Single replacements in a nanobody designed against MazF

The target was the mRNA interferase MazF: MAKSYIPERNHIIWLDFEPTKGKEIRKYRPTLVLSSKEYNGATGLVICCPISTSIRGGNTEVPVNNLDQPSVVAASLIQTLSWKDRKAKFITEAEHPVMDEVLYRIIPLIGADQLFEESI

The starting nanobody, numbered sequentially along its chain, was: EVQLVESGGGVVQPGGSLRLSCAASGFTSNTLILYWYRQAAGIERELIASINILGDTKYADSVKGRFTISRDNSENTMYLQMNSLRAEDTGLYYCVKQEIDLGSPVTVTDVWGQGTLVTVSS

Predicted complex (target, then binder):
């Protein structure tokens, strides 16, 4: 019996992306799943960051070394997308420490570091 | 465990400059924020500057425009460039590293250096 795939946190998946204004993410792209399997299954959505071979060397890029080409997670391009409508397909799991490195960038990007920061 | 070692303190005349360094065995990616604090005798510690992993900086009003915090990407070193020094800048200067552990629960730990003394006197 076939079981349907539900994306899990730390999975790298293929998603069918639509063009967006500004930065274009075209066709299918590898994508790092941030949200839990429970959330993804319950909602049909995934919170995620795209993976790209266009490496700029910025502070918000995190290297991924277990794909066919040198790649980076674009940690600042957080999106919530329908994984069902975008035909999600499992590729692999991210290797340590990719997920932690992404989270270390997301924390200050969304201001969550202020929960721990001393006031000047 | 990581140790922080400050250096570059000394005696300087008013209007002078000093550059403090903070060396660590590893400023790792789990370092959320790096701080400089200072403490004059008999006074509470003052947080004077911070820099996060993205390079965003903040300064206390008492040092804005005179002090610059920076970080060397390749050397695990943070700096404090201090210009236009005044007598009230005299004190012990500490670097502080704030680490996050993404375990369960998430924890945040501050690691302090021993301090370097800055004396501004004529």
């Amino acid at each position: 019996m076939a079981k349907s795939y539900i994306p899990e946190r730390n999975h790298i998946i293929w998603l069918d992306f639509e063009p967006t204004k500004g930065k274009e993410i075209r066709k299918y792209r590898p994508t790092l799943v941030l949200s839990s399997k429970e959330y993804n299954g319950a909602t049909g959505l995934v919170i995620c960051c795209p993976i790209s071979t266009s490496i700029r060397g910025g502070n918000t890029e995190v290297p991924v070394n277990n794909l066919d080409q040198p790649s980076v997670v674009a940690a600042s391009l957080i999106q919530t997308l329908s994984w069902k409508d975008r035909k999600a397909k499992f590729i692999t799991e991210a290797e340590h420490p990719v997920m932690d490195e992404v989270l270390y960038r997301i924390i200050p990007l969304i201001g969550a570091d202020q929960l721990f920061e001393e006031s000047i | 465990e990581v140790q922080l070692v400050e250096s570059g303190g000394g005696v300087v005349q008013p209007g002078g400059s000093l550059r403090l360094s903070c060396a660590a065995s590893g400023f790792t990616s789990n370092t959320l924020i790096l701080y400089w604090y200072r403490q004059a005798a008999g006074i509470e510690r003052e947080l004077i500057a911070s820099i996060n992993i993205l390079g965003d900086t903040k300064y206390a009003d008492s040092v804005k425009g005179r002090f610059t915090i920076s970080r060397d990407n390749s050397e695990n070193t943070m700096y404090l460039q201090m210009n236009s020094l005044r007598a009230e800048d005299t004190g012990l200067y500490y670097c502080v590293k704030q680490e996050i552990d993404l375990g369960s629960p998430v924890t945040v730990t501050d690691v302090w250096g021993q301090g370097t003394l800055v004396t501004v006197s004529s």

All structures and binding changes were predicted by computation, and none was checked by measurement.

1. Taken on its own, L to N at position 102 was predicted to disfavor binding, and the starting design remained the incumbent. In the binder's CDR3 loop, L102 had rested against the target's helical residues D100, L103 and Y104. The variant could not be placed reliably on the target, which suggested that a polar amide was a poor substitute for leucine's nonpolar surface.

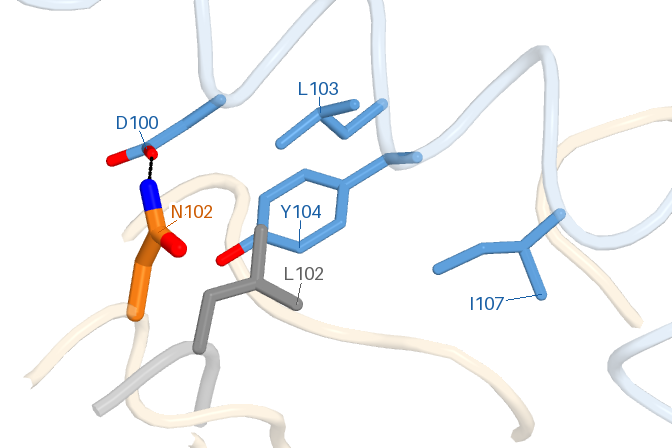
L to N at position 102, with the old side chain in gray, the new one in orange, and target D100, L103, Y104 and I107 in blue. The close-ups each come from a single predicted structure, whose polar contacts are dashed; a bond that most other predictions lack is treated as absent in the text.

2. For L to W at position 102, the computed effect was unfavorable for binding, so leucine stayed. No dependable binding geometry emerged to replace its contacts with target D100, L103 and Y104. Tryptophan is hydrophobic but much bulkier, so the two rounds together implied that size and shape mattered as well as nonpolar character.

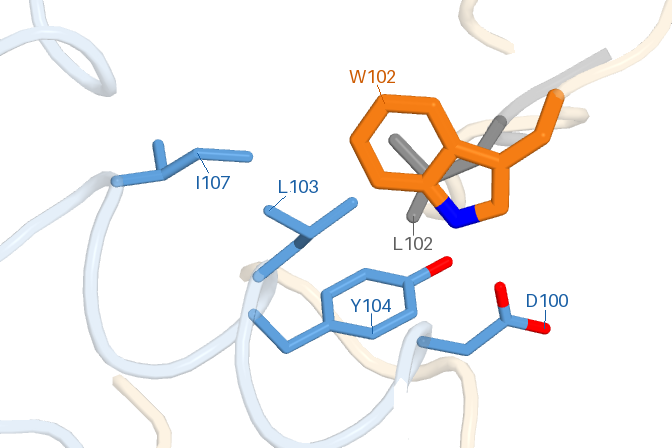
L to W at position 102, with target D100, L103, Y104 and I107.

3. The variant with K to N at position 58 lost predicted affinity and was set aside. In CDR2, K58 had formed a salt bridge with target E117. The variant's placement was uncertain, but the shorter, uncharged asparagine presumably gave up that attraction.

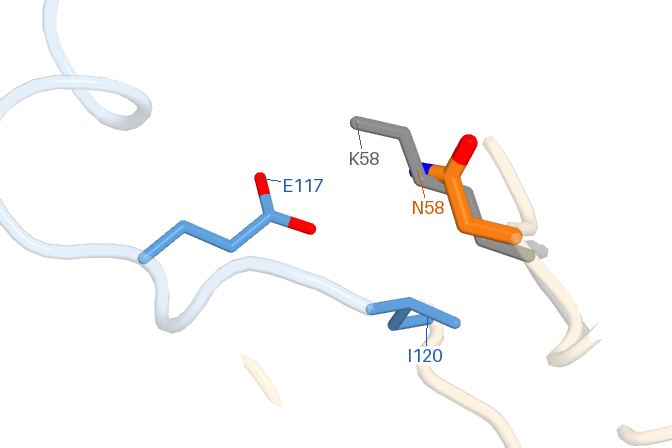
K to N at position 58, with target E117 and I120.

4. By itself, D to Y at position 110 appeared to favor binding in the model, and this variant became the incumbent. The CDR3 aspartate had held a negative charge near target E118. Tyrosine lay against E118 and hydrogen-bonded to the target backbone at F116 and E118. Relief of the repulsion, perhaps helped by these contacts, apparently outweighed three losses: binder I33 left target E117, binder L47 left E118, and binder Y35 lost its hydrogen bond to the E118 backbone.

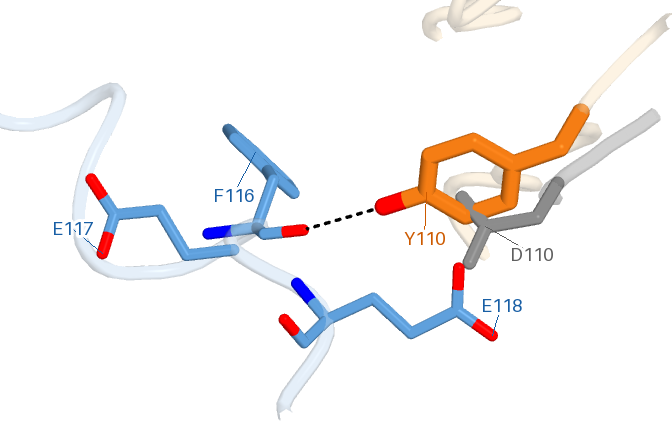
D to Y at position 110, with target F116, E117 and E118.

5. For I to F at position 33, the predicted effect was strongly favorable, and the replacement was carried forward with Y110. In the incumbent, this CDR1 isoleucine had no consistent target contact, whereas phenylalanine reached target D113 and E117. The binder also shifted: its L32 moved from target Y104 to F116, its Y35 met target E118 and regained the backbone hydrogen bond, and its L54 lost a backbone hydrogen bond to target N59. The larger ring probably filled unused space, though its contribution could not be separated from that of the shift.

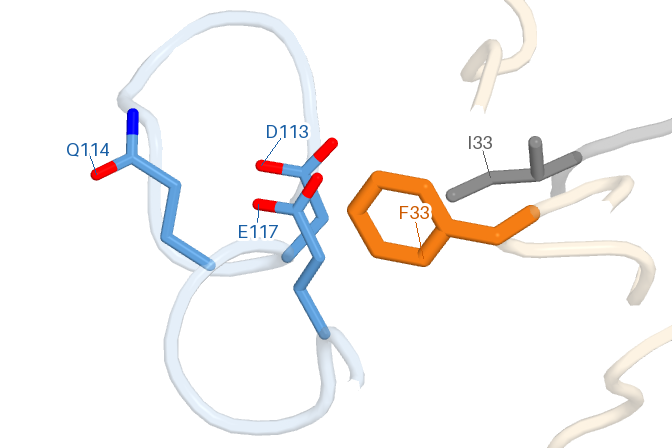
I to F at position 33, with target D113, Q114 and E117.

6. The variant with N to S at position 30 kept about the same predicted affinity and was not adopted. Both side chains at this CDR1 position touched target Y104, and binder S29 picked up a contact with the same residue. The asparagine amide therefore seemed dispensable.

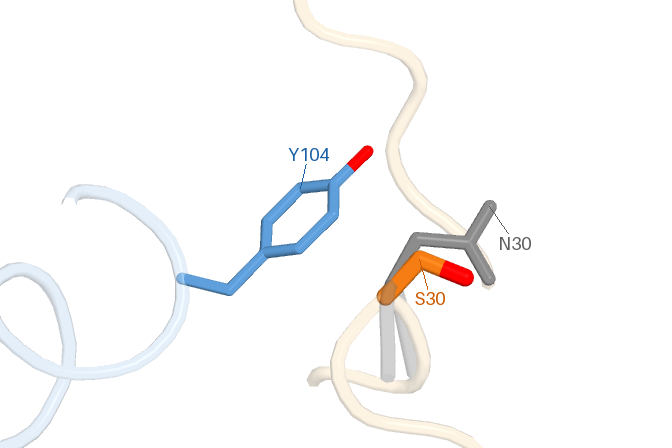
N to S at position 30, with target Y104.

7. Taken alone, L to W at position 54 appeared binding-neutral in the model, leaving the incumbent in place. The CDR2 leucine had covered target P108 and L109. Tryptophan retained both and extended to target N59, T60 and R105. The contacts did not explain why this wider footprint brought no advantage.

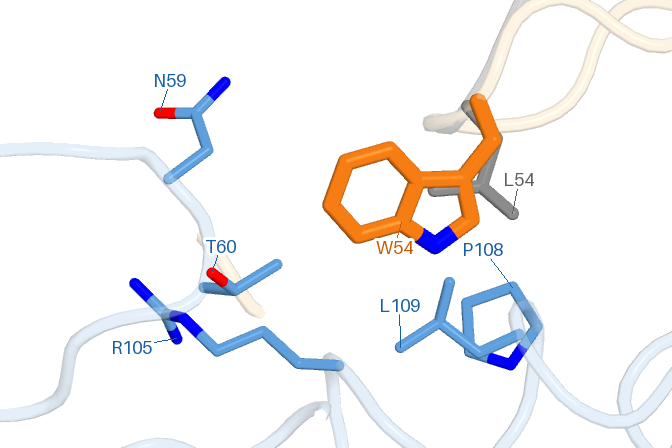
L to W at position 54, with target N59, T60, R105, P108 and L109.

8. For Y to K at position 110, the computed effect on binding was neutral, and tyrosine was retained. In the incumbent, Y110 lay against target E118 and hydrogen-bonded to it. Lysine preserved the packing and formed a salt bridge instead. The similar ranking of such different residues suggested that what counted was engaging E118 without presenting a negative charge.

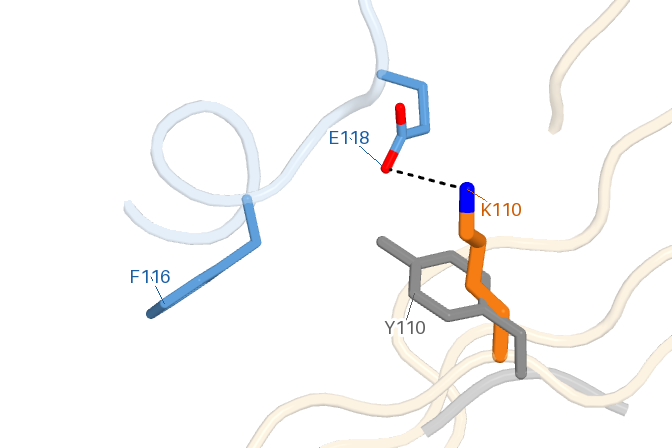
Y to K at position 110, with target F116 and E118.

9. The variant with S to R at position 29 was predicted to lose affinity and was dropped. The CDR1 serine had hydrogen-bonded to target E101, while arginine leaned on that glutamate and formed a salt bridge. These contacts alone did not account for the loss. Possibly the cost of ordering and desolvating a long, charged side chain exceeded the benefit.

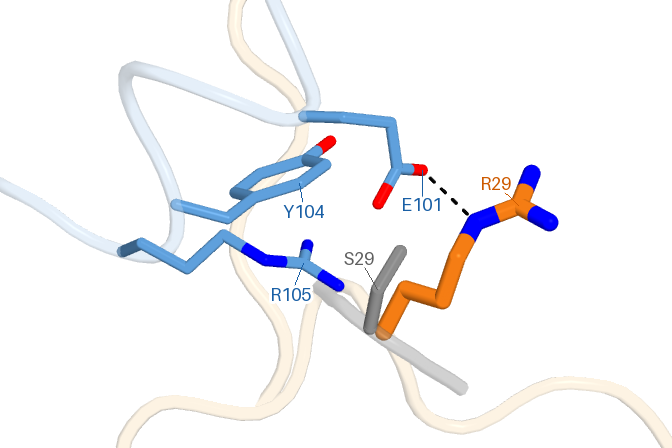
S to R at position 29, with target E101, Y104 and R105.

10. On its own, N to G at position 30 was modelled as binding-neutral, so the incumbent stood. Asparagine had rested on target Y104, which glycine only grazed. As in round 6, the side chain at this position seemed to contribute little.

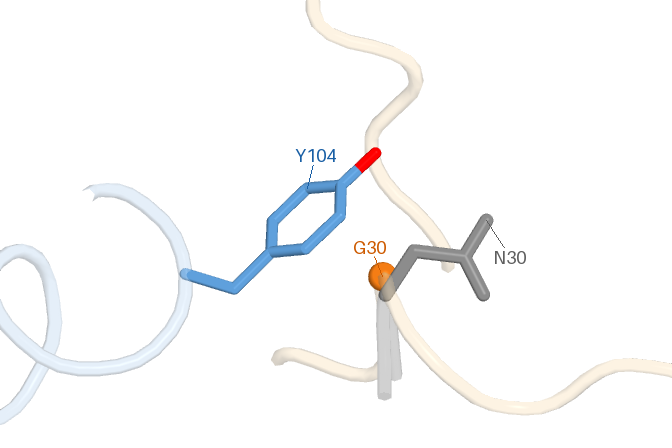
N to G at position 30, with target Y104.

11. For N to R at position 52, the predicted effect was favorable for binding, and R52 joined F33 and Y110 in the incumbent. The CDR2 asparagine had hydrogen-bonded to target D113. Arginine formed a salt bridge there, hydrogen-bonded to the backbone of target P108 and lay along target Q114. Nearby, binder L32 gained contact with D113 and binder F33 with Q114, while binder S50 lost a hydrogen bond to target E117. Arginine's reach and positive charge plausibly suited a site offering both a carboxylate and a backbone carbonyl.

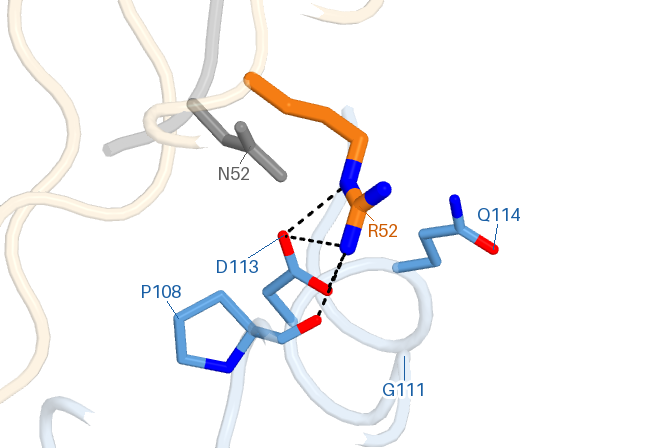
N to R at position 52, with target P108, G111, D113 and Q114.

12. The variant with N to Y at position 30 lost computed affinity, and asparagine stayed. Tyrosine contacted target Y104 just as asparagine had, so the contacts offered no explanation. Since serine and glycine had been tolerated, the position may have had too little room to seat a large ring comfortably.

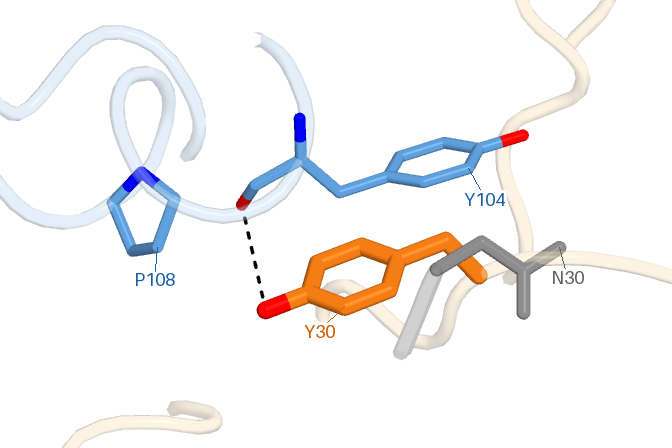
N to Y at position 30, with target Y104 and P108.

13. Taken on its own, L to G at position 32 was predicted to disfavor binding and was not kept. The CDR1 leucine had sat against target D113 and F116, whereas glycine made no lasting contact. Binder S29 lost its hydrogen bond to target E101, and binder N30 and I100 stopped packing against target Y104. In exchange, binder T31 touched Y104, I100 made a backbone hydrogen bond to it, and binder L102 reached target I107. These gains apparently did not offset the losses, and glycine may also have loosened the loop.

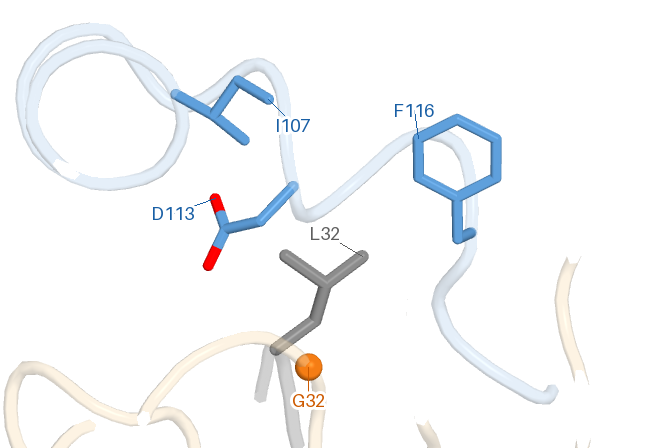
L to G at position 32, with target I107, D113 and F116.

14. For F to N at position 33, the computed effect on binding was strongly unfavorable, and phenylalanine remained. Its ring had spanned target D113, Q114 and E117, while asparagine only brushed D113, F116 and E117. Binder K58 also lost its packing against E117. With isoleucine and asparagine both ranking far below phenylalanine, the site seemed to need a broad side chain, even though the target residues lining it were largely polar.

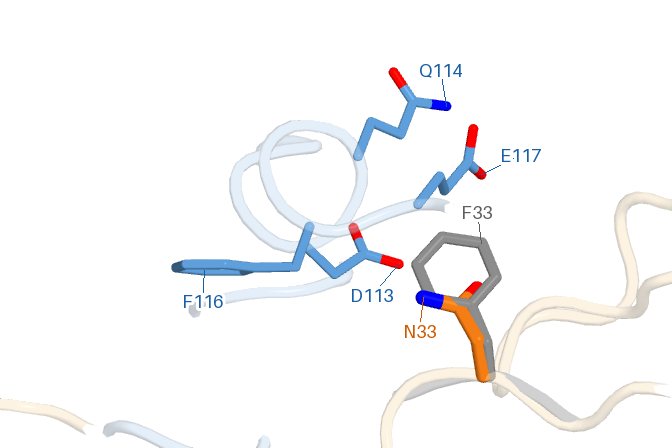
F to N at position 33, with target D113, Q114, F116 and E117.

15. The variant with S to I at position 29 showed a large loss of predicted affinity, and the incumbent was unchanged. Serine had hydrogen-bonded to target E101, and the variant yielded no trustworthy bound arrangement. Isoleucine's branched, nonpolar side chain cannot make that bond. Together with round 9, this pointed to a preference for a small polar residue.

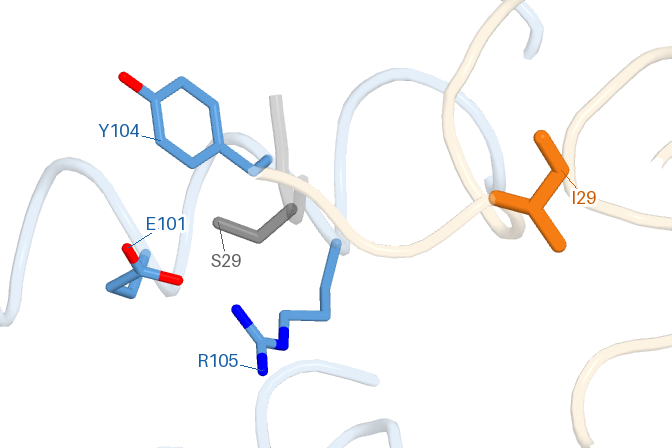
S to I at position 29, with the variant overlaid on the earlier design's pose beside target E101, Y104 and R105.

The best design overall combined D to Y at position 110, I to F at position 33 and N to R at position 52. It ranked far above the starting design in predicted binding, and its interface was modelled with confidence.

Its sequence was: EVQLVESGGGVVQPGGSLRLSCAASGFTSNTLFLYWYRQAAGIERELIASIRILGDTKYADSVKGRFTISRDNSENTMYLQMNSLRAEDTGLYYCVKQEIDLGSPVTVTYVWGQGTLVTVSS

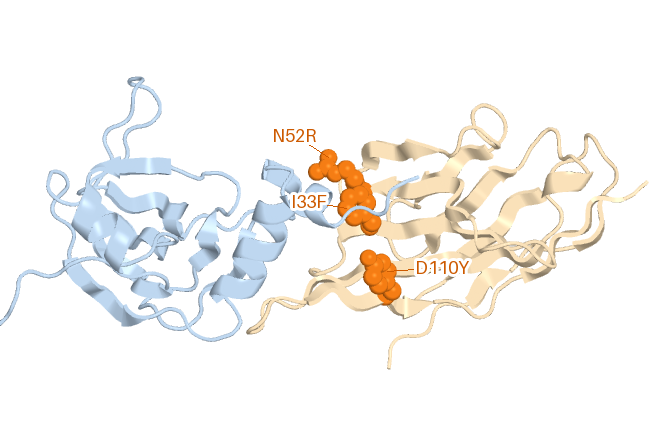
The whole final complex, with the target in pale blue, the binder in pale orange and the side chains that differ from the start as orange spheres.

The predictions favored a binder that matched both the acidic and the nonpolar parts of MazF's C-terminal region, from D100 to I120. Along the acidic stretch, they favored a broad phenylalanine ring at binder position 33 against target D113, Q114 and E117, arginine at 52 facing target D113, and lysine at 58 facing target E117. Tyrosine and lysine served about equally at binder position 110, beside target E118.

For nonpolar packing, they favored leucine at binder position 102 against target L103 and Y104, and leucine at 32 against target F116. Binder Y35, L47, I53, Q98, I100 and V108 also lined the modelled interface but were never varied. Serine was preferred at binder position 29, next to target E101. Position 30 accepted asparagine, serine or glycine, and position 54 accepted leucine or tryptophan.

The predictions argued against a negative charge at binder position 110, a smaller side chain at 32, 33, 52 or 58, a bulky one at 29 or 30, and a polar or oversized one at 102. Extra contacts or a new salt bridge did not by themselves guarantee better predicted binding, which appeared to depend on each side chain also fitting its site.